# Designing a minibinder against a DUF3343 domain-containing protein

The target was a DUF3343 domain-containing protein from Bacillota; the sequence used may be only one domain of it. "DUF" marks a domain of unknown function.

Target sequence: MNKEKVLIITFKSIQDVLELESITKNGRMIPVPSCVKAGCGMCFMSKDLNIEKWRVFLEENNISYEDIVRVNF

The binder was a 93-residue minibinder, changed by a few substitutions at a time. Each mutant was compared with the parent, meaning the best design so far, and replaced it only if it was predicted to bind better.

Starting design: EEEEEEELTEEQEKAWRKAMKALLKAYKEIKKLAKKGKIEEIEKVVTEVKAVLAEAVEKLKGTSTTIITILTTMLTSLIGYFNQLKQRILQRQ

Computed backbone of the complex, before any changes:
């Protein structure tokens, strides 16, 4: 099975994941993959790999996040 | 996680987003109500969310087991959050 590289945003709180889910369609909330460590069991996944774009977007919308990484998923 | 990716219909996407927004609203409201010690009002919020999620599960049935698992996991997580807050409220009374 070929896995594609994706962008994962991790959070300490489910509420923060839900806030991101509510303001964008450019990804989807998923259970945290085994290859990623996170502060809660849900994270946000996107095929848009631009880390700086996501960082700016999260900061402009005052959404607290833990980390932004690219992984093979 | 392995999943065959299928695009949701417009109605299925609407059901998903309705469920996610209901969960977010619930977490915010429960936080406020817990500060006031209003356990009965929190129970009403949880009951309302259960109804919204049950509707979403029905509308998303047959799409993906991962989507259904996320919905049920999120409901279980919300109920766990409520139970922890309820214990804290009862202990300080």
């Amino acid at each position: 099975m070929n896995k594609e590289k994706v962008l994962i945003i991790t959070f300490k709180s489910i509420q923060d994941v839900l806030e991101l889910e509510s303001i964008t369609k450019n990804g989807r909330m998923i259970p945290v993959p085994s290859c990623v460590k996170a502060g809660c069991g849900m994270c946000f996944m996107s095929k848009d790999l631009n880390i700086e774009k996501w960082r700016v977007f999260l900061e402009e919308n005052n959404i607290s996040y833990e980390d932004i990484v690219r992984v093979n998923f | 996680e392995e999943e065959e990716e299928e695009e949701l219909t417009e109605e299925q996407e609407k059901a998903w987003r309705k469920a996610m927004k209901a969960l977010l609203k619930a977490y915010k409201e429960i936080k406020k109500l817990a500060k006031k010690g209003k356990i009965e009002e929190i129970e009403k919020v949880v009951t309302e969310v259960k109804a919204v999620l049950a509707e979403a599960v029905e509308k998303l049935k047959g799409t993906s087991t991962t989507i259904i698992t996320i919905l049920t996991t999120m409901l279980t997580s919300l109920i766990g959050y409520f139970n922890q807050l309820k214990q804290r409220i009862l202990q300080r009374q």

The structures were model-generated and the binding effects were predicted by scoring those modelled interfaces, so nothing here was measured.

The site on the target combined a helical face (Ile14, Gln15, Leu18, Glu19, Glu21, Ser22) with strand residues (Arg28, Met29, Ile30, Pro31, Met42, Met45, Phe73) and Pro33 in a loop. It was therefore largely hydrophobic, with two acidic residues on the helices and a basic one, Arg28, on a strand.

In the starting model, the binder covered this site with helices 1 and 3. On helix 1, Met20, Leu23, Leu24 and Tyr27 lay against the target's Leu18 and its neighbours, Glu13 formed a salt bridge with the target's Arg28, and Trp16 hydrogen-bonded to the target's Glu21. On helix 3, Ile70 met the target's Pro31 and Met42, while Met74 reached Ile14, Leu18, Met29 and Met42.

## 1. Glu1 and Glu2

This mutant had glycine in place of Glu1 and proline in place of Glu2. Both positions sat in the loop leading into helix 1, and neither glutamate held a steady contact with the target.

As for this pair of substitutions, the binder ended up with better predicted binding, and the mutant became the parent. Gly1 and Pro2 made no steady contact either. Elsewhere, the binder's Glu4 gained a salt bridge with the target's Lys47, Trp16 now packed against Glu21, and Ile70 added Met29. Why changes at the tip should bring these gains is not clear from the contacts.

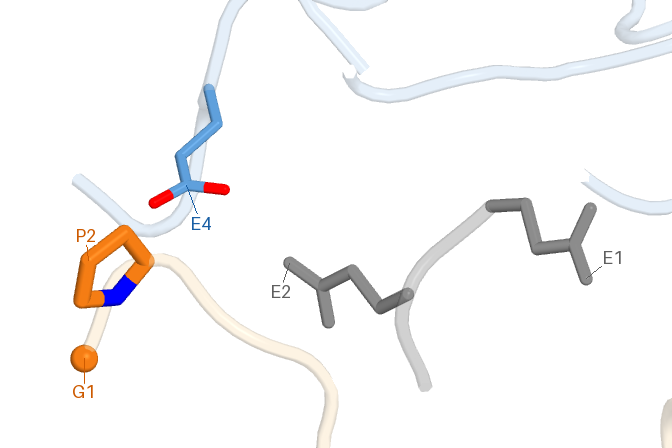
Close-up of proline in place of Glu2 and glycine in place of Glu1, near the target's Glu4, with the old binder laid onto the new pose; old side chains are gray, new ones orange and the target's residues blue. In every panel, a dashed line is a polar contact in that particular model; the text goes by what most predictions agree on, which may be fewer bonds.

## 2. Glu3 and Tyr27

Here proline took the place of Glu3 and glutamine the place of Tyr27. Glu3, in the loop, only brushed the target's Lys47. Tyr27, on helix 1, lay against the target's Ile14, Gln15 and Leu18.

Next to the parent, this mutant was predicted to bind the target far worse, and the parent stayed. The model gave no interface that could be trusted, so new contacts cannot be described. Glutamine is polar and has no aromatic ring, which probably suited the greasy surface of Ile14 and Leu18 poorly, though the proline was not tested apart from it.

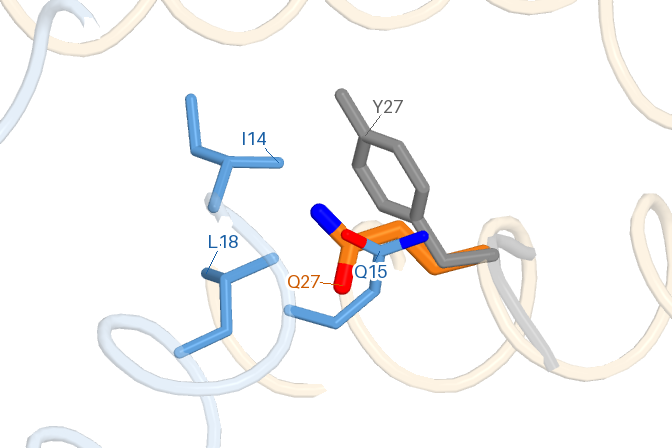
Close-up of glutamine in place of Tyr27, laid onto the earlier design's pose, with the target's Ile14, Gln15 and Leu18.

## 3. Leu24 and Tyr27

This mutant carried valine in place of Leu24 and phenylalanine in place of Tyr27, both on helix 1. Leu24 packed against the target's Leu18 and Glu19; Tyr27 covered Ile14, Gln15 and Leu18.

The mutant's predicted affinity for the target decreased, and the parent was kept. Val24 still met Leu18 but no longer Glu19, and Phe27 kept Gln15 and Leu18 but not Ile14. Ser77 picked up Ile14, while the Glu4 salt bridge to Lys47 and the contact between Met74 and Met42 disappeared. Valine's shorter side chain may explain the thinner contact at position 24; the two substitutions cannot be separated.

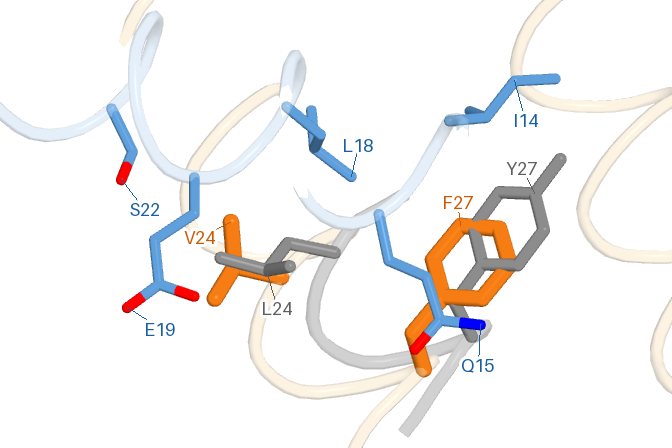
Close-up of phenylalanine in place of Tyr27 and valine in place of Leu24, with the target's Ile14, Gln15, Leu18, Glu19 and Ser22.

## 4. Leu8, Lys28, Ile70 and Ser77

Four substitutions came together: glutamate in place of Leu8, methionine in place of Lys28, arginine in place of Ile70 and asparagine in place of Ser77. Ile70, on helix 3, was the main contact, set against the target's Met29, Pro31 and Met42. The others touched only lightly: Leu8 at Arg28, Lys28 at Glu19 and Ser77 at Ile14.

The call for this mutant was that predicted binding was far down, so the parent did not change. No reliable placement on the target emerged. A likely contributor was the charged arginine facing a hydrophobic patch, but any of the four could have mattered.

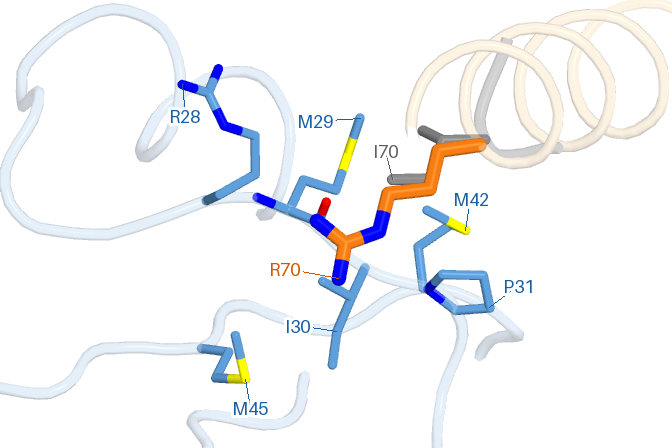
Close-up of arginine in place of Ile70, laid onto the earlier design's pose, with the target's Arg28, Met29, Ile30, Pro31, Met42 and Met45.

## 5. Met20, Leu23, Tyr27 and Thr66

This mutant had lysine in place of Met20, threonine in place of Leu23, phenylalanine in place of Tyr27 and alanine in place of Thr66. On helix 1, Met20 packed against the target's Glu21 and Met29, Leu23 against Leu18, and Tyr27 against Ile14, Gln15 and Leu18. Thr66, on helix 3, had no steady contact.

The four substitutions yielded a binder that, compared to the parent, was predicted to grip the target more firmly, and it became the new parent. The pose shifted. Lys20 packed on Leu18 and formed a salt bridge with Glu21, Thr23 stayed on Leu18, Phe27 kept Ile14 and Gln15, and Ala66 met Pro31. Thr73 gained Ile14. In exchange, the binder lost the salt bridges from Glu4 and Glu13 and the hydrogen bond from Trp16. Lysine's positive charge opposite the acidic Glu21 plausibly helped, but the gain belongs to the group.

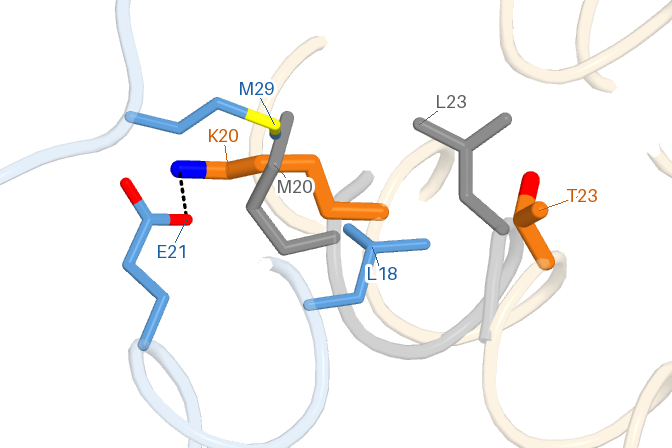
Close-up of lysine in place of Met20 and threonine in place of Leu23, with the target's Leu18, Glu21 and Met29.

## 6. Gly1, Pro2, Lys20 and Thr23

Valine replaced both Gly1 and Pro2, tyrosine went in place of Lys20, and methionine in place of Thr23. In the parent, Gly1 grazed the target's Phe73, Pro2 packed on Met45 and Phe73, Lys20 held Leu18 and the salt bridge with Glu21, and Thr23 lay on Leu18.

As for this set, the binder ended up with far worse predicted binding, and the parent remained. The modelled interface was too uncertain to read. Tyrosine cannot supply lysine's positive charge to Glu21, which may have been part of the problem.

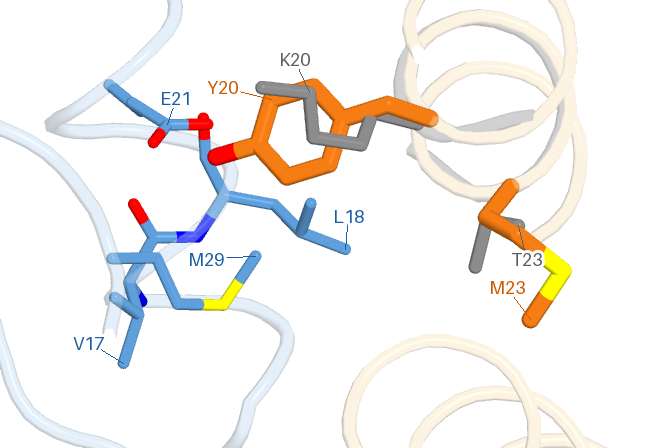
Close-up of tyrosine in place of Lys20 and methionine in place of Thr23, laid onto the earlier design's pose, with the target's Val17, Leu18, Glu21 and Met29.

## 7. Leu24 and Phe27

This mutant placed histidine in place of Leu24 and asparagine in place of Phe27. Leu24 packed on the target's Leu18 and Glu19, and Phe27 on Ile14 and Gln15.

Next to the parent, the mutant was predicted to bind the target far worse, and it was not carried forward. The model could not settle on a dependable pose. Both new side chains are more polar than the ones they replaced, a probable mismatch with Ile14 and Leu18, though the damage cannot be divided between them.

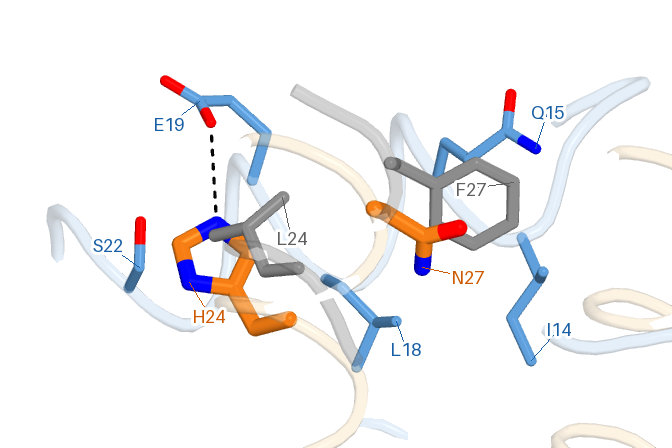
Close-up of histidine in place of Leu24 and asparagine in place of Phe27, with the target's Ile14, Gln15, Leu18, Glu19 and Ser22.

## 8. Pro2 and Phe27

Glycine went in place of Pro2 and aspartate in place of Phe27. Pro2 packed against the target's Met45 and Phe73, and Phe27 against Ile14 and Gln15.

The mutant's predicted affinity for the target decreased by a large margin, leaving the parent as it was. Again there was no credible interface to describe. Aspartate brings a negative charge and no ring to a place where an aromatic side chain had faced Ile14, a likely reason, although the loss of Pro2 came with it.

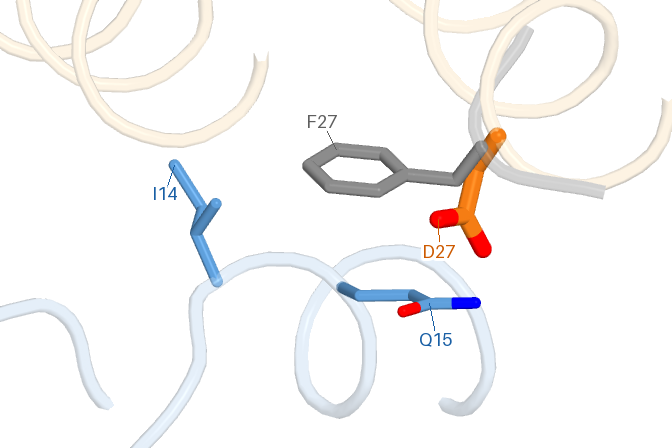
Close-up of aspartate in place of Phe27, laid onto the earlier design's pose, with the target's Ile14 and Gln15.

## 9. Glu4, Lys20, Leu24 and Ile70

This mutant combined aspartate in place of Glu4, arginine in place of Lys20, tyrosine in place of Leu24 and glutamate in place of Ile70. Glu4 only skimmed the target's Arg28. Lys20 held Leu18 and Glu21, Leu24 packed on Leu18 and Glu19, and Ile70 sat on Met29, Pro31 and Met42.

The call here was that predicted binding was far down, and the parent stood. The complex was modelled without confidence. The negative charge of glutamate probably fitted poorly against the hydrophobic trio around position 70, but no single substitution can be blamed.

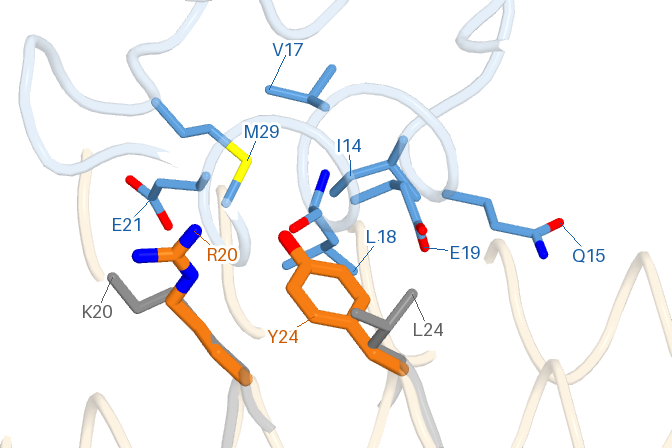
Close-up of tyrosine in place of Leu24 and arginine in place of Lys20, laid onto the earlier design's pose, with target residues including Leu18, Glu19, Glu21 and Met29.

## 10. Glu3, Lys20, Leu24 and Ser77

Lysine stood in place of Glu3, arginine in place of Lys20, valine in place of Leu24 and asparagine in place of Ser77. Glu3 had no steady contact and Ser77 just touched the target's Ile14. Lys20 packed on Leu18 and paired with Glu21, while Leu24 covered Leu18 and Glu19.

The group yielded a binder that, compared to the parent, was predicted to grip the target far less firmly, so the parent was retained. No contacts could be assigned with confidence. Arginine keeps the positive charge at position 20, so loss of charge there does not explain the result, and the contacts do not single out another cause.

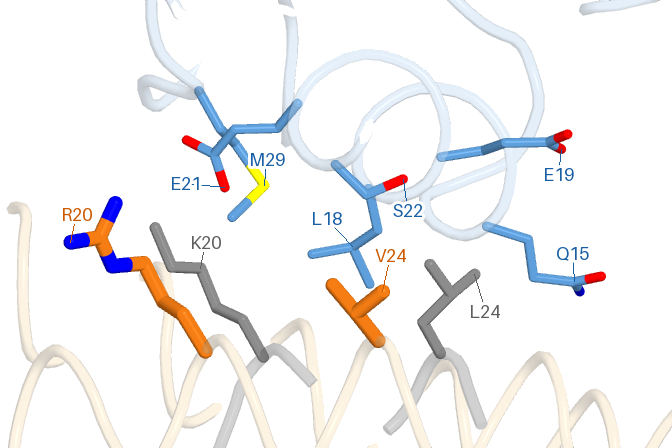
Close-up of arginine in place of Lys20 and valine in place of Leu24, with target residues including Leu18, Glu19, Glu21 and Met29.

## 11. Pro2, Thr23, Thr69 and Met74

The substitutions were lysine in place of Pro2, arginine in place of Thr23, asparagine in place of Thr69 and serine in place of Met74. Pro2 packed on the target's Met45 and Phe73, and Thr23 and Met74 both on Leu18. Thr69 lightly touched Pro31 and Met42.

As for this combination, the binder ended up with far worse predicted binding, and the parent was unchanged. The predicted pose was not reliable. Serine is much smaller and more polar than methionine, so support for Leu18 may have weakened; the other three changes leave that uncertain.

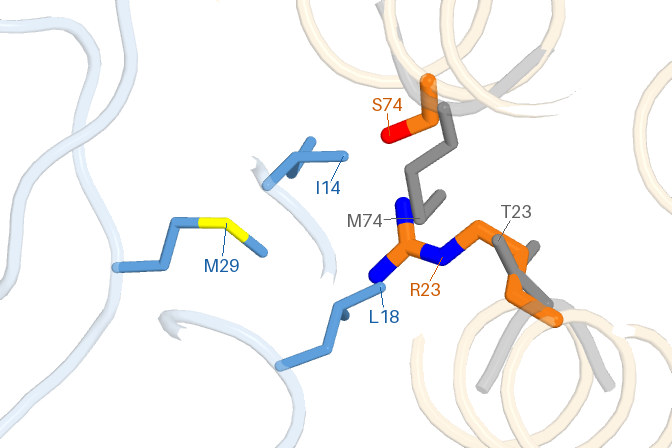
Close-up of arginine in place of Thr23 and serine in place of Met74, laid onto the earlier design's pose, with the target's Ile14, Leu18 and Met29.

## 12. Glu3 and Lys28

This mutant had tyrosine in place of Glu3 and arginine in place of Lys28. Glu3 made no steady contact, while Lys28, on helix 1, formed a salt bridge with the target's Glu19.

Next to the parent, the mutant was predicted to bind the target better, and it became the parent. Tyr3 packed on the target's Ile30, Pro33 and Phe73. The binder's new Arg28 kept the salt bridge with Glu19, and Met74 gained Ile14. Tyrosine's aromatic ring offered a hydrophobic surface that glutamate lacked, which may account for the gain, though the two substitutions were made together.

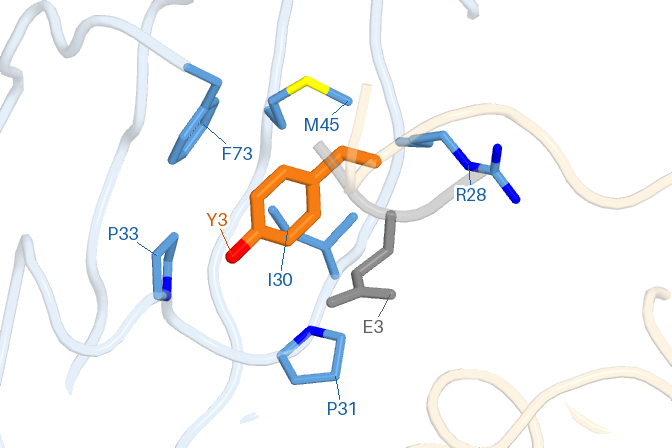
Close-up of tyrosine in place of Glu3, with target residues including Ile30, Pro33 and Phe73.

## 13. Arg17 and Thr65

Glutamine went in place of Arg17 on helix 1, and proline in place of Thr65 on helix 3. Neither original residue had a steady contact with the target.

The mutant's predicted affinity for the target was maintained, and the parent stayed in place. Gln17 and Pro65 made no steady contact either, which fits the flat result.

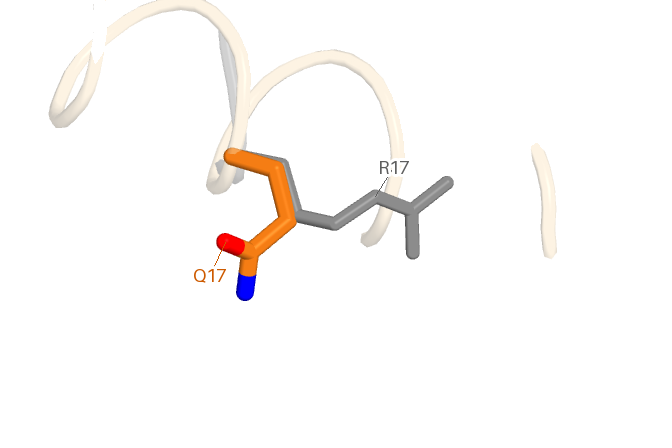
Close-up of glutamine in place of Arg17, with no target residue close enough to be drawn.

## 14. Tyr3 and Lys44

Aspartate took the place of Tyr3, and alanine the place of Lys44. Tyr3 packed on the target's Ile30, Pro33 and Phe73; Lys44, on helix 2, touched nothing steadily.

The call for this mutant was that predicted binding was flat, so the parent was kept. Asp3 only brushed the target's Arg28 and lost the hydrophobic contacts. Pro2, however, gained a hydrogen bond from its backbone to Arg28 and packed on Met45. These new contacts may have offset what tyrosine had provided.

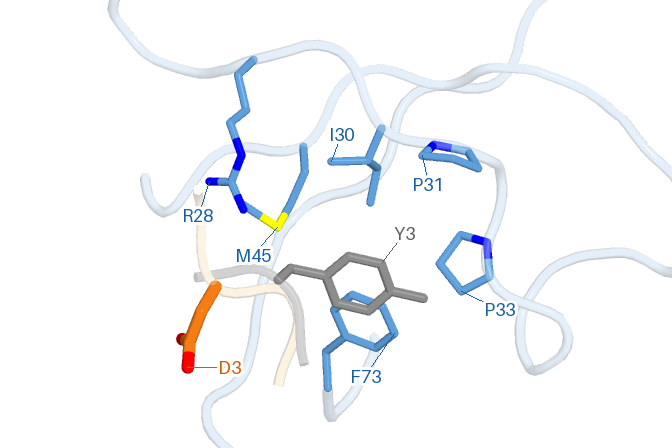
Close-up of aspartate in place of Tyr3, with target residues including Arg28, Ile30, Pro33 and Phe73.

## 15. Glu6, Lys20, Phe27 and Ile70

This mutant carried arginine in place of Glu6, phenylalanine in place of Lys20, tyrosine in place of Phe27 and asparagine in place of Ile70. Glu6 had no steady contact. Lys20 held the target's Leu18 and Glu21, Phe27 covered Ile14, Gln15 and Leu18, and Ile70 packed on Met29, Pro31 and Met42.

The set yielded a binder that, compared to the parent, was predicted to grip the target far less firmly, and the parent remained. Its interface could not be placed with any certainty. Phenylalanine has no charge to offer Glu21, a plausible loss, but it was one change among four.

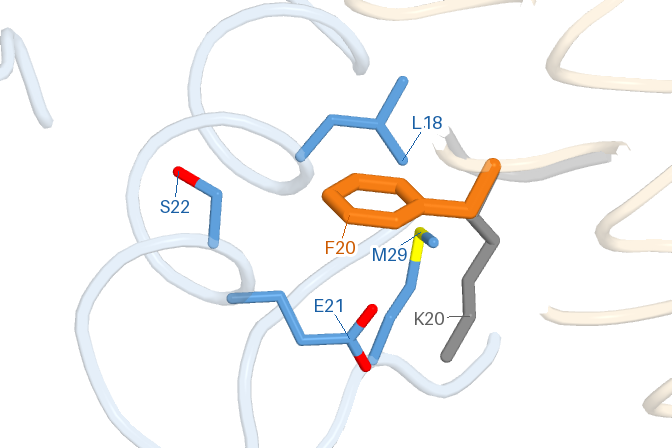
Close-up of phenylalanine in place of Lys20, laid onto the earlier design's pose, with the target's Leu18, Glu21, Ser22 and Met29.

## 16. Pro2, Tyr3, Glu13 and Ile70

Glutamate replaced both Pro2 and Tyr3, proline went in place of Glu13, and threonine in place of Ile70. Pro2 and Glu13 had no steady contact in this parent. Tyr3 packed on the target's Ile30, Pro33 and Phe73, and Ile70 on Met29, Pro31 and Met42.

As for this mutant, the binder ended up with far worse predicted binding, and the parent was kept. Glu2, Glu3 and Pro13 made no steady contact, and Thr70 reached only Met42. Lys20 added contacts with Glu21 and Met29, but Thr73 lost Ile14 and Met74 lost Leu18. The overall thinning of hydrophobic contact probably contributed.

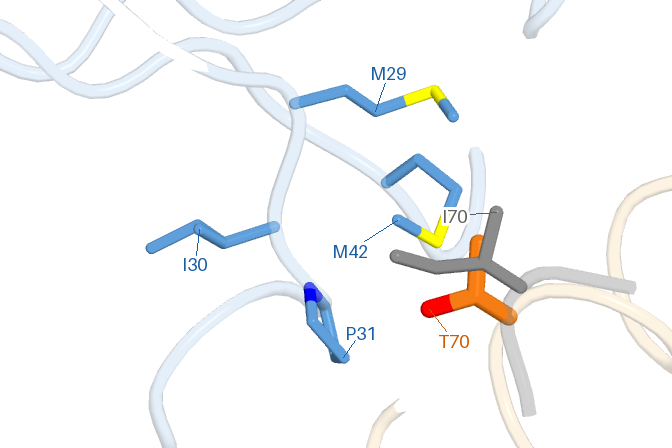
Close-up of threonine in place of Ile70, alongside other substitutions, with the target's Met29, Ile30, Pro31 and Met42.

## 17. Leu53 and Ile70

Isoleucine stood in place of Leu53 on helix 2, and threonine in place of Ile70 on helix 3. Leu53 had no steady contact with the target; Ile70 packed on Met29, Pro31 and Met42.

Next to the parent, this mutant was predicted to bind the target worse, so the parent held. Ile53 still touched nothing steadily. Thr70 kept Met29 and Met42 but lost Pro31, while Ser77 gained Ile14. Threonine is smaller and more polar than isoleucine, which may explain the weaker hold at position 70, although a contribution from position 53 cannot be excluded.

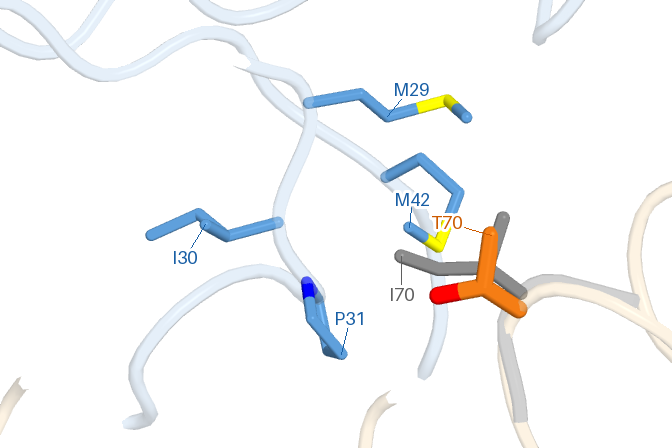
Close-up of threonine in place of Ile70, made together with a change at Leu53, with the target's Met29, Ile30, Pro31 and Met42.

## The final design

The best design was the mutant with tyrosine in place of Glu3 and arginine in place of Lys28, built on the two earlier improvements. It was predicted to bind far better than the starting design, through an interface modelled with confidence.

Final design: GPYEEEELTEEQEKAWRKAKKATLKAFREIKKLAKKGKIEEIEKVVTEVKAVLAEAVEKLKGTSTAIITILTTMLTSLIGYFNQLKQRILQRQ

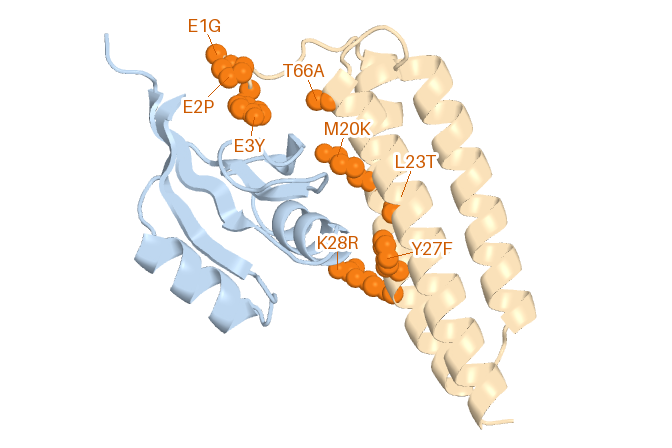
The whole final complex, with the target in pale blue, the binder in pale orange, and the side chains that differ from the start shown as orange spheres.

## What this target wants from a binder

The predictions favor a hydrophobic core flanked by positive charge. At position 70, isoleucine against the target's Met29, Pro31 and Met42 was the best choice seen. Arginine, glutamate and asparagine appeared only in mutants predicted to be far worse, and threonine in two that also fell. Position 27 favors an aromatic side chain facing Ile14 and Gln15: tyrosine and phenylalanine both served in parents, while glutamine, asparagine and aspartate came with large losses. Leucine at position 24 and methionine at position 74 also look worth keeping beside Leu18, though their replacements were never tested alone.

Near the target's acidic residues, the predictions favor lysine at position 20 for Glu21, and lysine or arginine at position 28 for Glu19. Positive charge alone may not be enough at position 20, since both mutants with arginine there fell, in company with other changes. Threonine at position 23 and alanine at position 66 sat well in the final interface, but arrived as part of a group.

The loop is less settled. Tyrosine at position 3 can cover Ile30, Pro33 and Phe73, yet aspartate was predicted to do about as well when Pro2 made new contacts. Positions 17, 44 and 65, away from the interface, tolerated the changes tried. The main things to avoid are polar or charged side chains against the hydrophobic patches, and the loss of positive charge opposite Glu21.